# Designing a nanobody against TrmB

The target is the transcriptional regulator TrmB from Pyrolobus fumarii.

Target sequence: MGPVELAAIEIAAQRVKLPSGREITPLEALKFCYNLSETDIEILIVMLQGGKYDVETLANKLGLSKATINRSLNKLAAIGFVERERETRKTAGRPRYFYYIRDPANLLSKIQNDLDFCAKAFEEGIKNMLLSSLRKAVAKTNE

Starting nanobody, numbered sequentially along the chain: EVQLVESGGGLVQAGGSLRLSCVASGIDFSFQVLAWYRQPPGNERDWVATIFRRIKYYADSVKGRFTVSRDNAKNTLYLQMNSLEPEDTATYYCWDPSYKIWGQGTLVTVSS

Folding the sequences together gives this model.
């Protein structure tokens, strides 16, 4: 396994200890914040190795349907994790598309910023929920 | 408590096959990176294969001959070794890089 592949696997292997005492992988945060499936994350890990992939190559590599791969790639592209590129060489039939990660370092920065945003959004939502409950309880007491 | 236990090693003739198992306990297997390493007699441990769900990576020396797989229901990691060569003789270990835990190892001896 090359150095890039080893680094990606080491990142996926990291653990974070939660206040409950449970240890989880940081990849769980990606599932939660971006609504990614385990399949979406598998495709992302494959693509972090570098290179360009078409739907058929990914489907064969992972043993999944082309429909499943297309759905995942569309989601990953929509959230800005992967780029799509049309094949420039003309061939008979439908145009082929390739997917790739343009800049892994930039992607990591994006993920860090997005996770910070998600954490703050949930913190604020919980605070607002608790404040609403407290105001309702005080109003009841004052009648 | 995380624990890894390998089994399935033994003596086999060159050209033969073996299937190693590594049973994991105390971990959730569903989103776990697991690997096989081997240590030839008198040498350092060498990476053999890594698996993360459906994603599999192999050392060049074993590509096409070895297959890593797992059974999440049994919390078991497998290494199917085909077309074995005397150079494959080693103690084989499973490794969990998250918990930094090695198994005890299982000896594979490939005779000419």
């Amino acid at each position: 396994m090359g150095p890039v592949e080893l680094a990606a696997i080491e990142i996926a292997a990291q653990r974070v200890k939660l206040p409950s005492g449970r240890e989880i992988t940081p990849l769980e945060a990606l599932k939660f914040c971006y609504n990614l499936s385990e399949t979406d994350i598998e495709i992302l890990i494959v693509m972090l190795q570098g290179g360009k992939y078409d739907v058929e190559t990914l489907a064969n590599k992972l043993g999944l349907s082309k429909a499943t791969i297309n759905r995942s790639l569309n989601k990953l592209a929509a959230i800005g994790f992967v780029e799509r590129e049309r094949e420039t060489r003309k061939t008979a039939g439908r145009p082929r598309y390739f997917y790739y990660i343009r800049d892994p370092a930039n992607l990591l920065s994006k993920i860090q910023n997005d996770l910070d945003f998600c954490a703050k959004a949930f913190e604020e939502g919980i605070k607002n929920m608790l404040l609403s409950s407290l105001r309702k309880a005080v109003a009841k007491t004052n009648e | 408590e995380v624990q890894l236990v390998e089994s399935g090693g033994g003596l086999v003739q060159a050209g033969g096959s073996l299937r190693l198992s590594c049973v994991a306990s105390g971990i959730d297997f569903s989103f776990q990176v697991l690997a096989w390493y081997r240590q030839p007699p008198g040498n350092e441990r060498d990476w053999v294969a890594t698996i993360f769900r459906r994603i599999k990576y192999y050392a060049d020396s074993v590509k096409g001959r070895f297959t890593v797989s797992r059974d999440n229901a049994k919390n078991t990691l497998y290494l199917q070794m085909n077309s074995l060569e005397p150079e494959d003789t080693a103690t084989y270990y499973c490794w969990d890089p998250s918990y930094k835990i090695w198994g005890q190892g299982t000896l594979v001896t490939v005779s000419s």

All structures and binding effects here are computed, and none has been tested experimentally.

## 1. What does Q32R/V33Y do?

This CDR1 pair is predicted to bind worse than the starting nanobody. It adds a positive charge and an aromatic ring side by side, but neither design settles reliably on the target, so contacts cannot explain the loss. The start remains the running best.

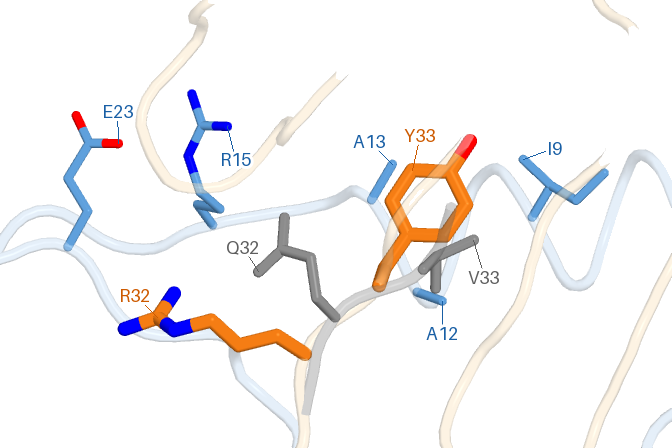
Q32R/V33Y beside target I9, A12, A13, R15 and E23, with old side chains gray, new ones orange and target residues blue. In every panel, a dashed line is a polar contact in that particular model; a bond that most other predictions lack is treated as absent in the text.

## 2. How does R54I/S98Y fare?

The prediction is worse binding. Hydrophobic side chains replace a charged one in CDR2 and a small polar one in CDR3. The binder's placement is again uncertain before and after, leaving the cause open, and the pair is dropped.

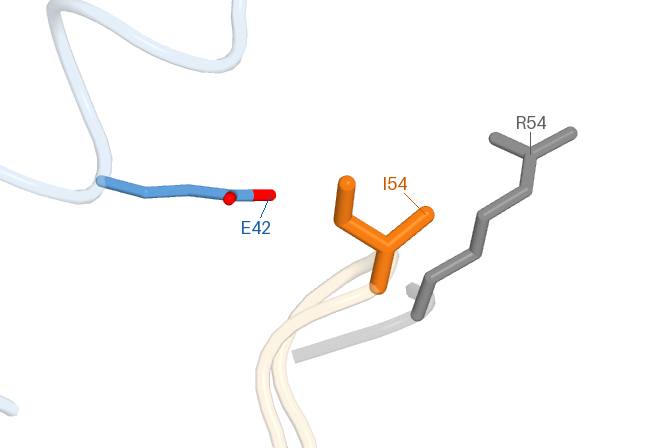
R54I and target E42, with the old binder laid onto the new pose.

## 3. What happens with T50W?

Predicted binding stays about the same. Where the CDR2 threonine had no dependable placement, the tryptophan lies against target A8, I9 and A12. A nonpolar ring is a reasonable match for that surface, but the contact brings no clear benefit and T50 stays.

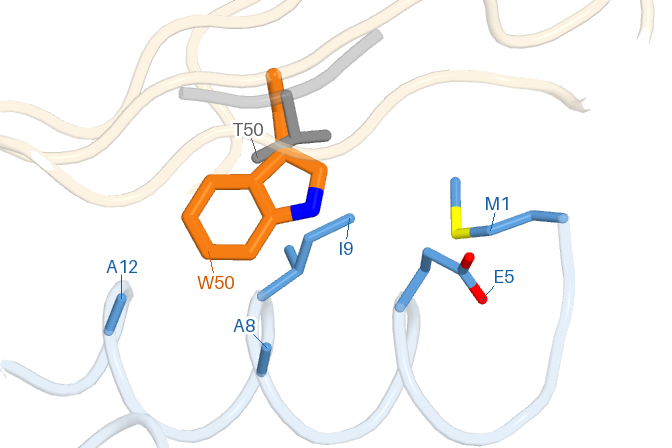
T50W with target M1, E5, A8, I9 and A12.

## 4. Does Y58I/P97R make a difference?

Hardly any is predicted. Unlike the start, this variant has readable contacts: R97 in CDR3 touches target I9 and A13 and forms a salt bridge with E10, while I58 in CDR2 makes no consistent contact. The charge pairing looks attractive, yet the design is no further ahead and is set aside.

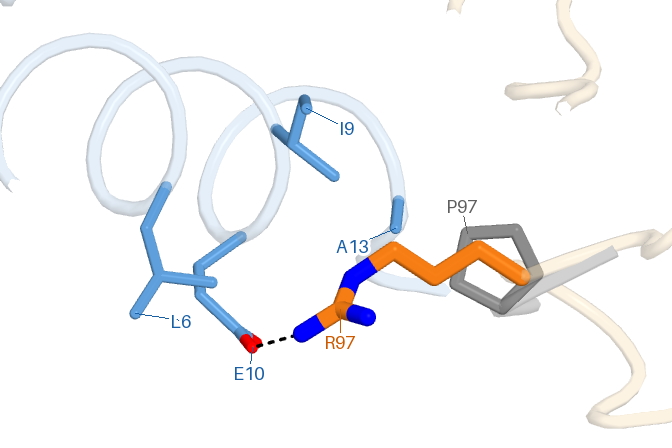
P97R with target L6, I9, E10 and A13.

## 5. What comes of V33F/R53H?

The variant is expected to bind worse. It enlarges a CDR1 side chain and replaces a CDR2 arginine with a mostly uncharged histidine. Both losing variants at position 33 so far carry an aromatic ring, but each has a second mutation and an uncertain pose, so blame cannot be assigned. The start still leads.

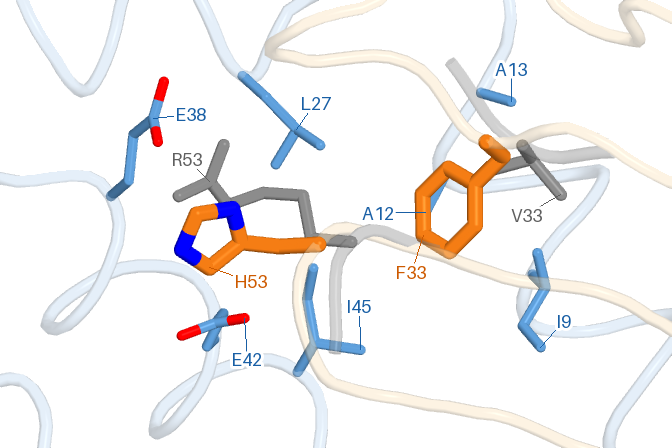
V33F/R53H with target I9, A12, A13, L27, E38, E42 and I45.

## 6. What does I55V/P97E change?

This design is predicted to bind better and becomes the running best. The binder now has a defined pose, with V55 in CDR2 resting against target E42 and V46, and E97 in CDR3 against A13.

E97 also lies near target E10, a like charge that would normally repel it. The shorter valine may fit more easily, or removing proline may free the CDR3 backbone, but the pair does not separate these possibilities.

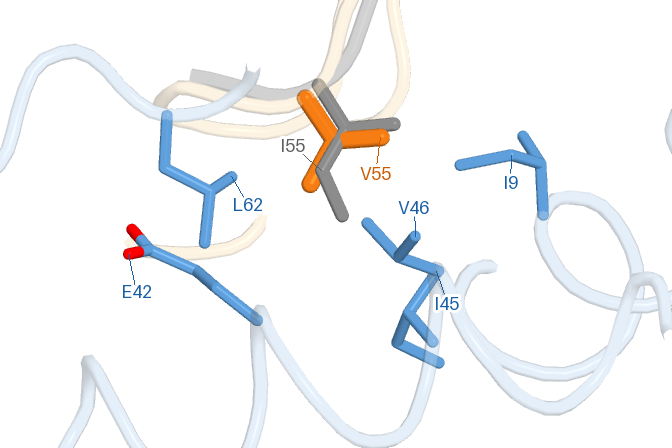
I55V with target I9, E42, I45, V46 and L62.

## 7. Where does R53N/R54L lead?

It leads to much worse predicted binding. In the running best, R53 forms salt bridges with target E38 and E42, while R54 pairs with E42 and lies along L62 and L64. With both CDR2 charges gone, the pose becomes unreliable. This acidic patch probably needs a positive partner, and both arginines stay.

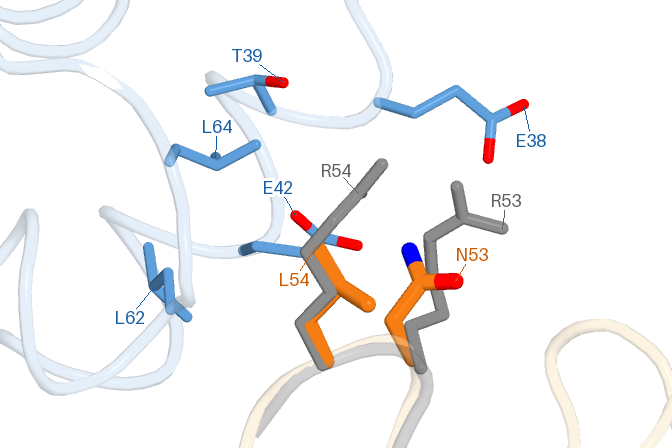
R53N/R54L laid onto the earlier design's pose, with target E38, T39, E42, L62 and L64.

## 8. What is the effect of F31L/R53K?

Binding is predicted to be roughly unchanged. F31 in CDR1 makes a backbone hydrogen bond to target R15 and touches T25, L27, K31 and E38, whereas leucine only grazes T25 and E28. K53 keeps the salt bridge to target E38 but loses the one to E42, and the binder's F52 slips off target I41.

The thinner contacts do not explain the level result. The running best is unchanged.

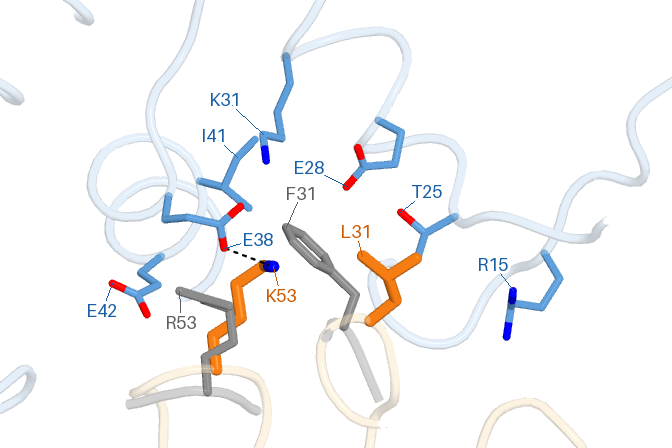
F31L/R53K with target R15, T25, E28, K31, E38, I41 and E42.

## 9. What does Q32A do?

Predicted binding is much better, making this the new running best. The CDR1 glutamine had a hydrogen bond to target R15, and alanine only brushes that residue.

Losing a bond does not explain the gain. One possibility is that a small side chain relieves crowding near R15, which the binder's F31 backbone and S98 also engage.

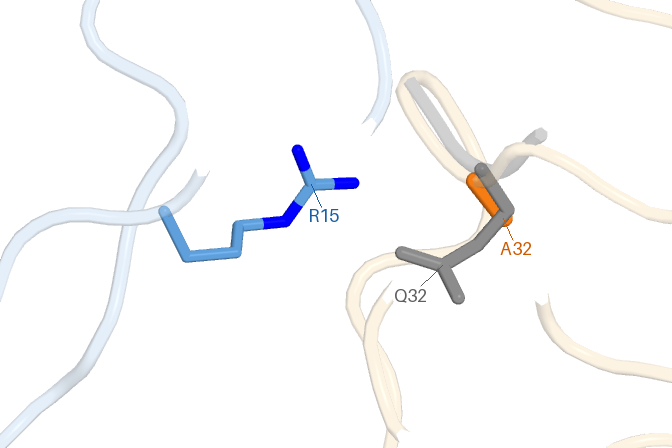
Q32A beside target R15.

## 10. How does F31L behave alone?

On the A32 background, it is predicted to bind worse. Leucine keeps the backbone hydrogen bond to target R15 and the contact with T25, but loses phenylalanine's reach to L27 and E38. The binder's F52 also loses touch with target I41 and I45.

A broad ring at 31 seems to both cover the target and help seat CDR2. F31 is retained.

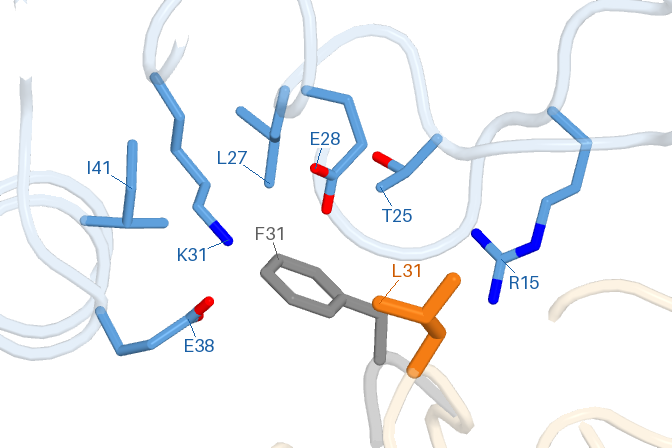
F31L with target R15, T25, L27, E28, K31, E38 and I41.

## 11. What follows from F52G/E97A?

Modelled binding becomes much worse, and the binder no longer has a dependable pose. F52 in CDR2 had filled a hydrophobic patch made of target A12, L27, I41 and I45, while E97 touched only A13. Removing the ring is the likelier cause, though the mutations are not tested separately. Neither is kept.

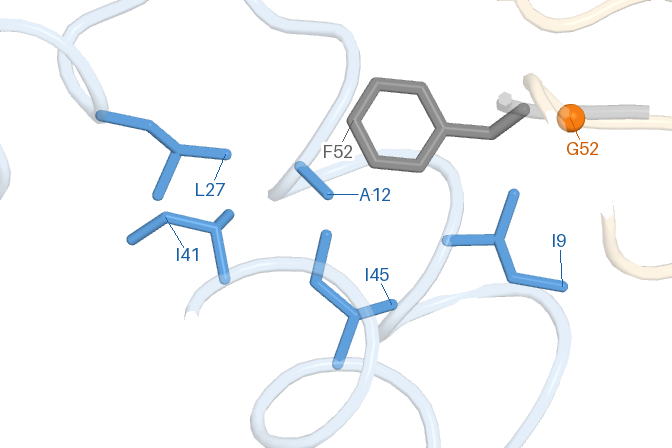
F52G with target I9, A12, L27, I41 and I45.

## 12. How does the target take T50K/V55Y?

This CDR2 pair is expected to bind much worse, with the pose again uncertain. T50 had sat against target I9, and V55 against E42 and V46. Lysine may bring a charge onto a nonpolar surface, and tyrosine may be too bulky for valine's place. Size alone is a poor explanation at 50, since tryptophan was tolerated in the starting design. The pair is discarded.

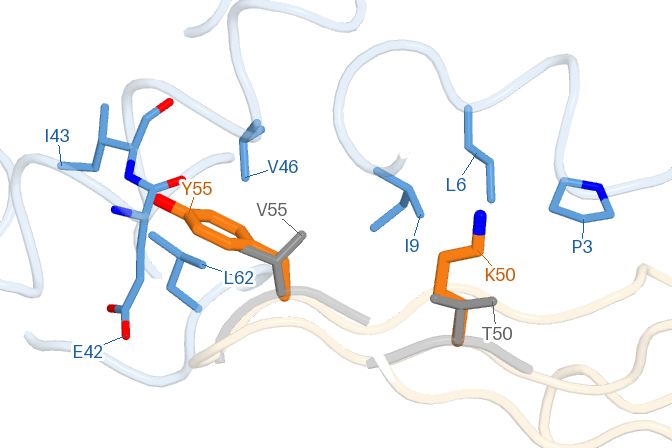
T50K/V55Y laid onto the earlier design's pose, with target P3, L6, I9, E42, I43, V46 and L62.

## 13. What happens with S98E?

The prediction is much worse binding. S98 in CDR3 forms hydrogen bonds to target R15 and the backbone of A13. Glutamate trades these for a salt bridge with R15, and comes close to the like-charged target E23.

The pose shifts too. Binder V33 leaves target A12 and A13, F31 moves from target L27 to I24 and E28, and W47 picks up target M1. Serine's short hydroxyl group apparently holds an alignment that the salt bridge cannot replace, so S98 stays.

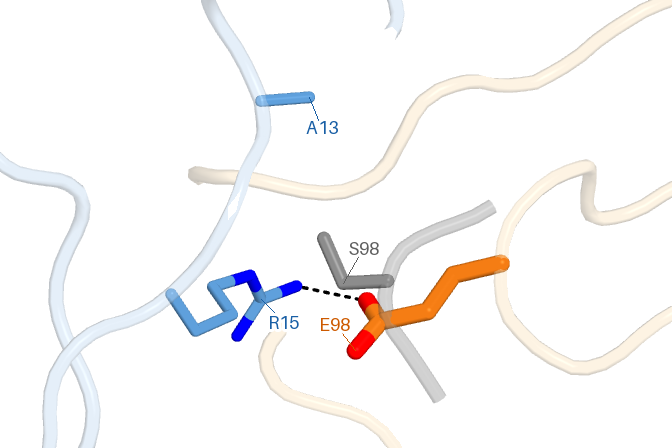
S98E with target A13 and R15.

## 14. What does F31W/R53K do?

The pair is predicted to bind better and takes over as the running best. W31 preserves the backbone hydrogen bond to target R15 and the contacts with T25 and L27, giving up E38 while reaching E28, K31 and I41. K53 keeps only the E38 salt bridge. Binder R54 gains a backbone hydrogen bond to target E42, although binder D28 now approaches the like-charged target E28.

The wider ring is a plausible source of the gain, consistent with round 10, but neither mutation is tested alone.

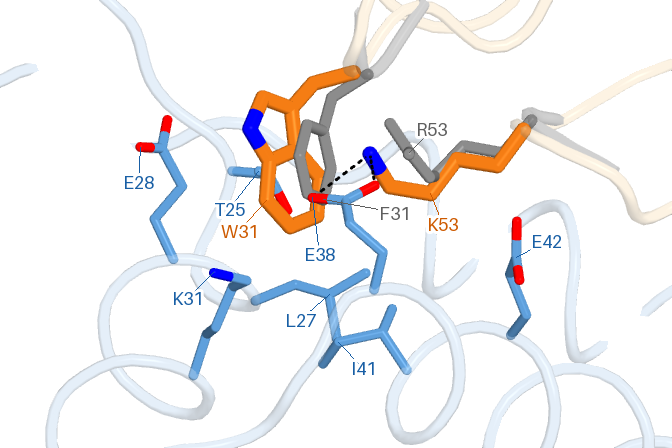
F31W/R53K with target T25, L27, E28, K31, E38, I41 and E42.

## 15. How does V33D compare?

It is expected to bind worse. Valine in CDR1 sits against target I9, A12 and A13, and aspartate keeps the alanine contacts but loses I9. This nonpolar helix face offers nothing to balance a negative charge, which probably accounts for the decline. V33 remains.

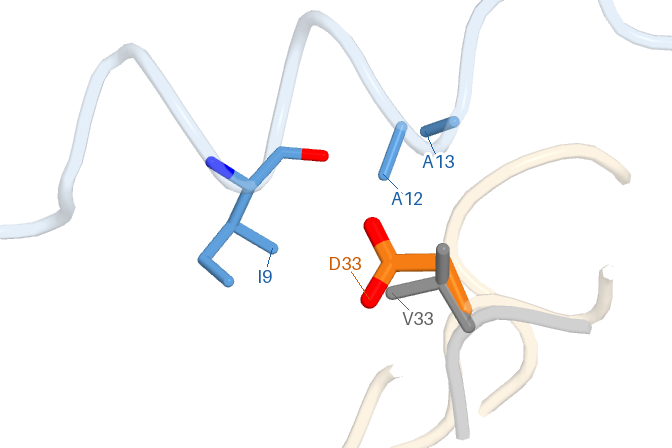
V33D with target I9, A12 and A13.

## 16. What results from K53L/S98G?

Much worse binding is predicted. L53 touches target I41 and E42 but cannot replace lysine's salt bridge to E38. G98 loses serine's hydrogen bonds to target A13 and R15, leaving only a faint contact with A13. Polar anchors disappear from both CDR2 and CDR3, so either loss could matter. The running best stands.

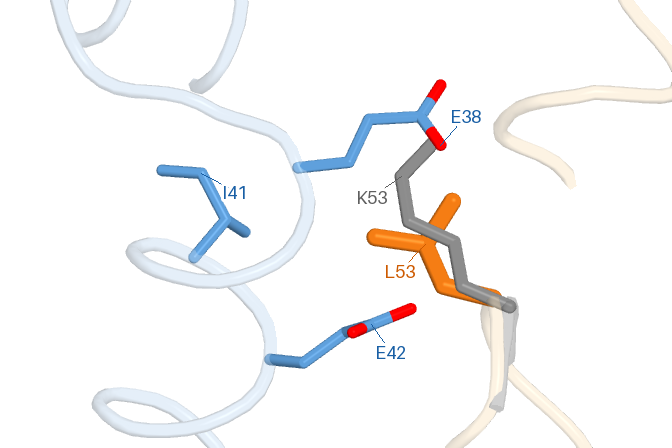
K53L with target E38, I41 and E42.

## 17. What about F52V/Y99K?

This variant is predicted to bind much worse and is not kept. V52 still touches target A12 and I45 but no longer reaches L27 or I41. In CDR3, Y99 only skimmed target R15 and E23, whereas K99 forms a salt bridge with E23.

Elsewhere, binder V55 gains target I45 and E97 gains I9, while W47 loses target L6 and K53 loses close contact with E38. As in round 11, an underfilled hydrophobic patch is a likely cause, though the second mutation may contribute.

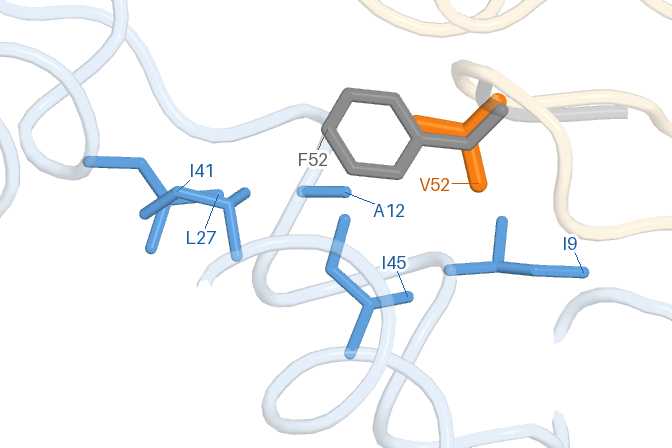
F52V with target I9, A12, L27, I41 and I45.

## The final design

The best design overall comes from round 14 and carries F31W/Q32A/R53K/I55V/P97E. It is predicted to bind much better than the start, with a confidently modelled interface.

Final sequence: EVQLVESGGGLVQAGGSLRLSCVASGIDFSWAVLAWYRQPPGNERDWVATIFKRVKYYADSVKGRFTVSRDNAKNTLYLQMNSLEPEDTATYYCWDESYKIWGQGTLVTVSS

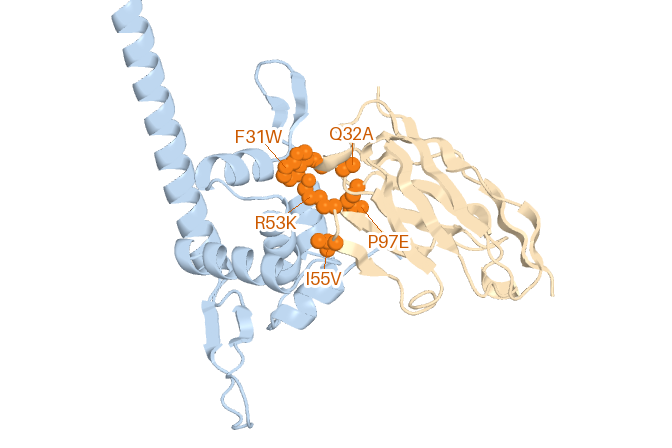
The final complex, with the target pale blue, the binder pale orange and side chains that differ from the start as orange spheres.

## What this target wants from a binder

The predictions favor large aromatic side chains at binder positions 31 and 52, covering the surface around target L27 and I41. Compact, uncharged V33 and T50 suit the helix face around target I9, and V55 fits beside target V46. Binder Y37, W47 and Y57 extend the contact toward the target's N-terminus, though they were never varied.

Positive side chains at binder 53 and 54 are favored opposite target E38 and E42. Near target R15, the preference is for small residues: alanine at binder 32, and serine at 98 with its hydrogen bonds.

The modelled results argue against shrinking the aromatic rings, stripping CDR2 of positive charge, or placing an acid at 33 or 98. They also caution against chasing salt bridges for their own sake, since the variants that add one at 97, 98 or 99 bring no predicted improvement.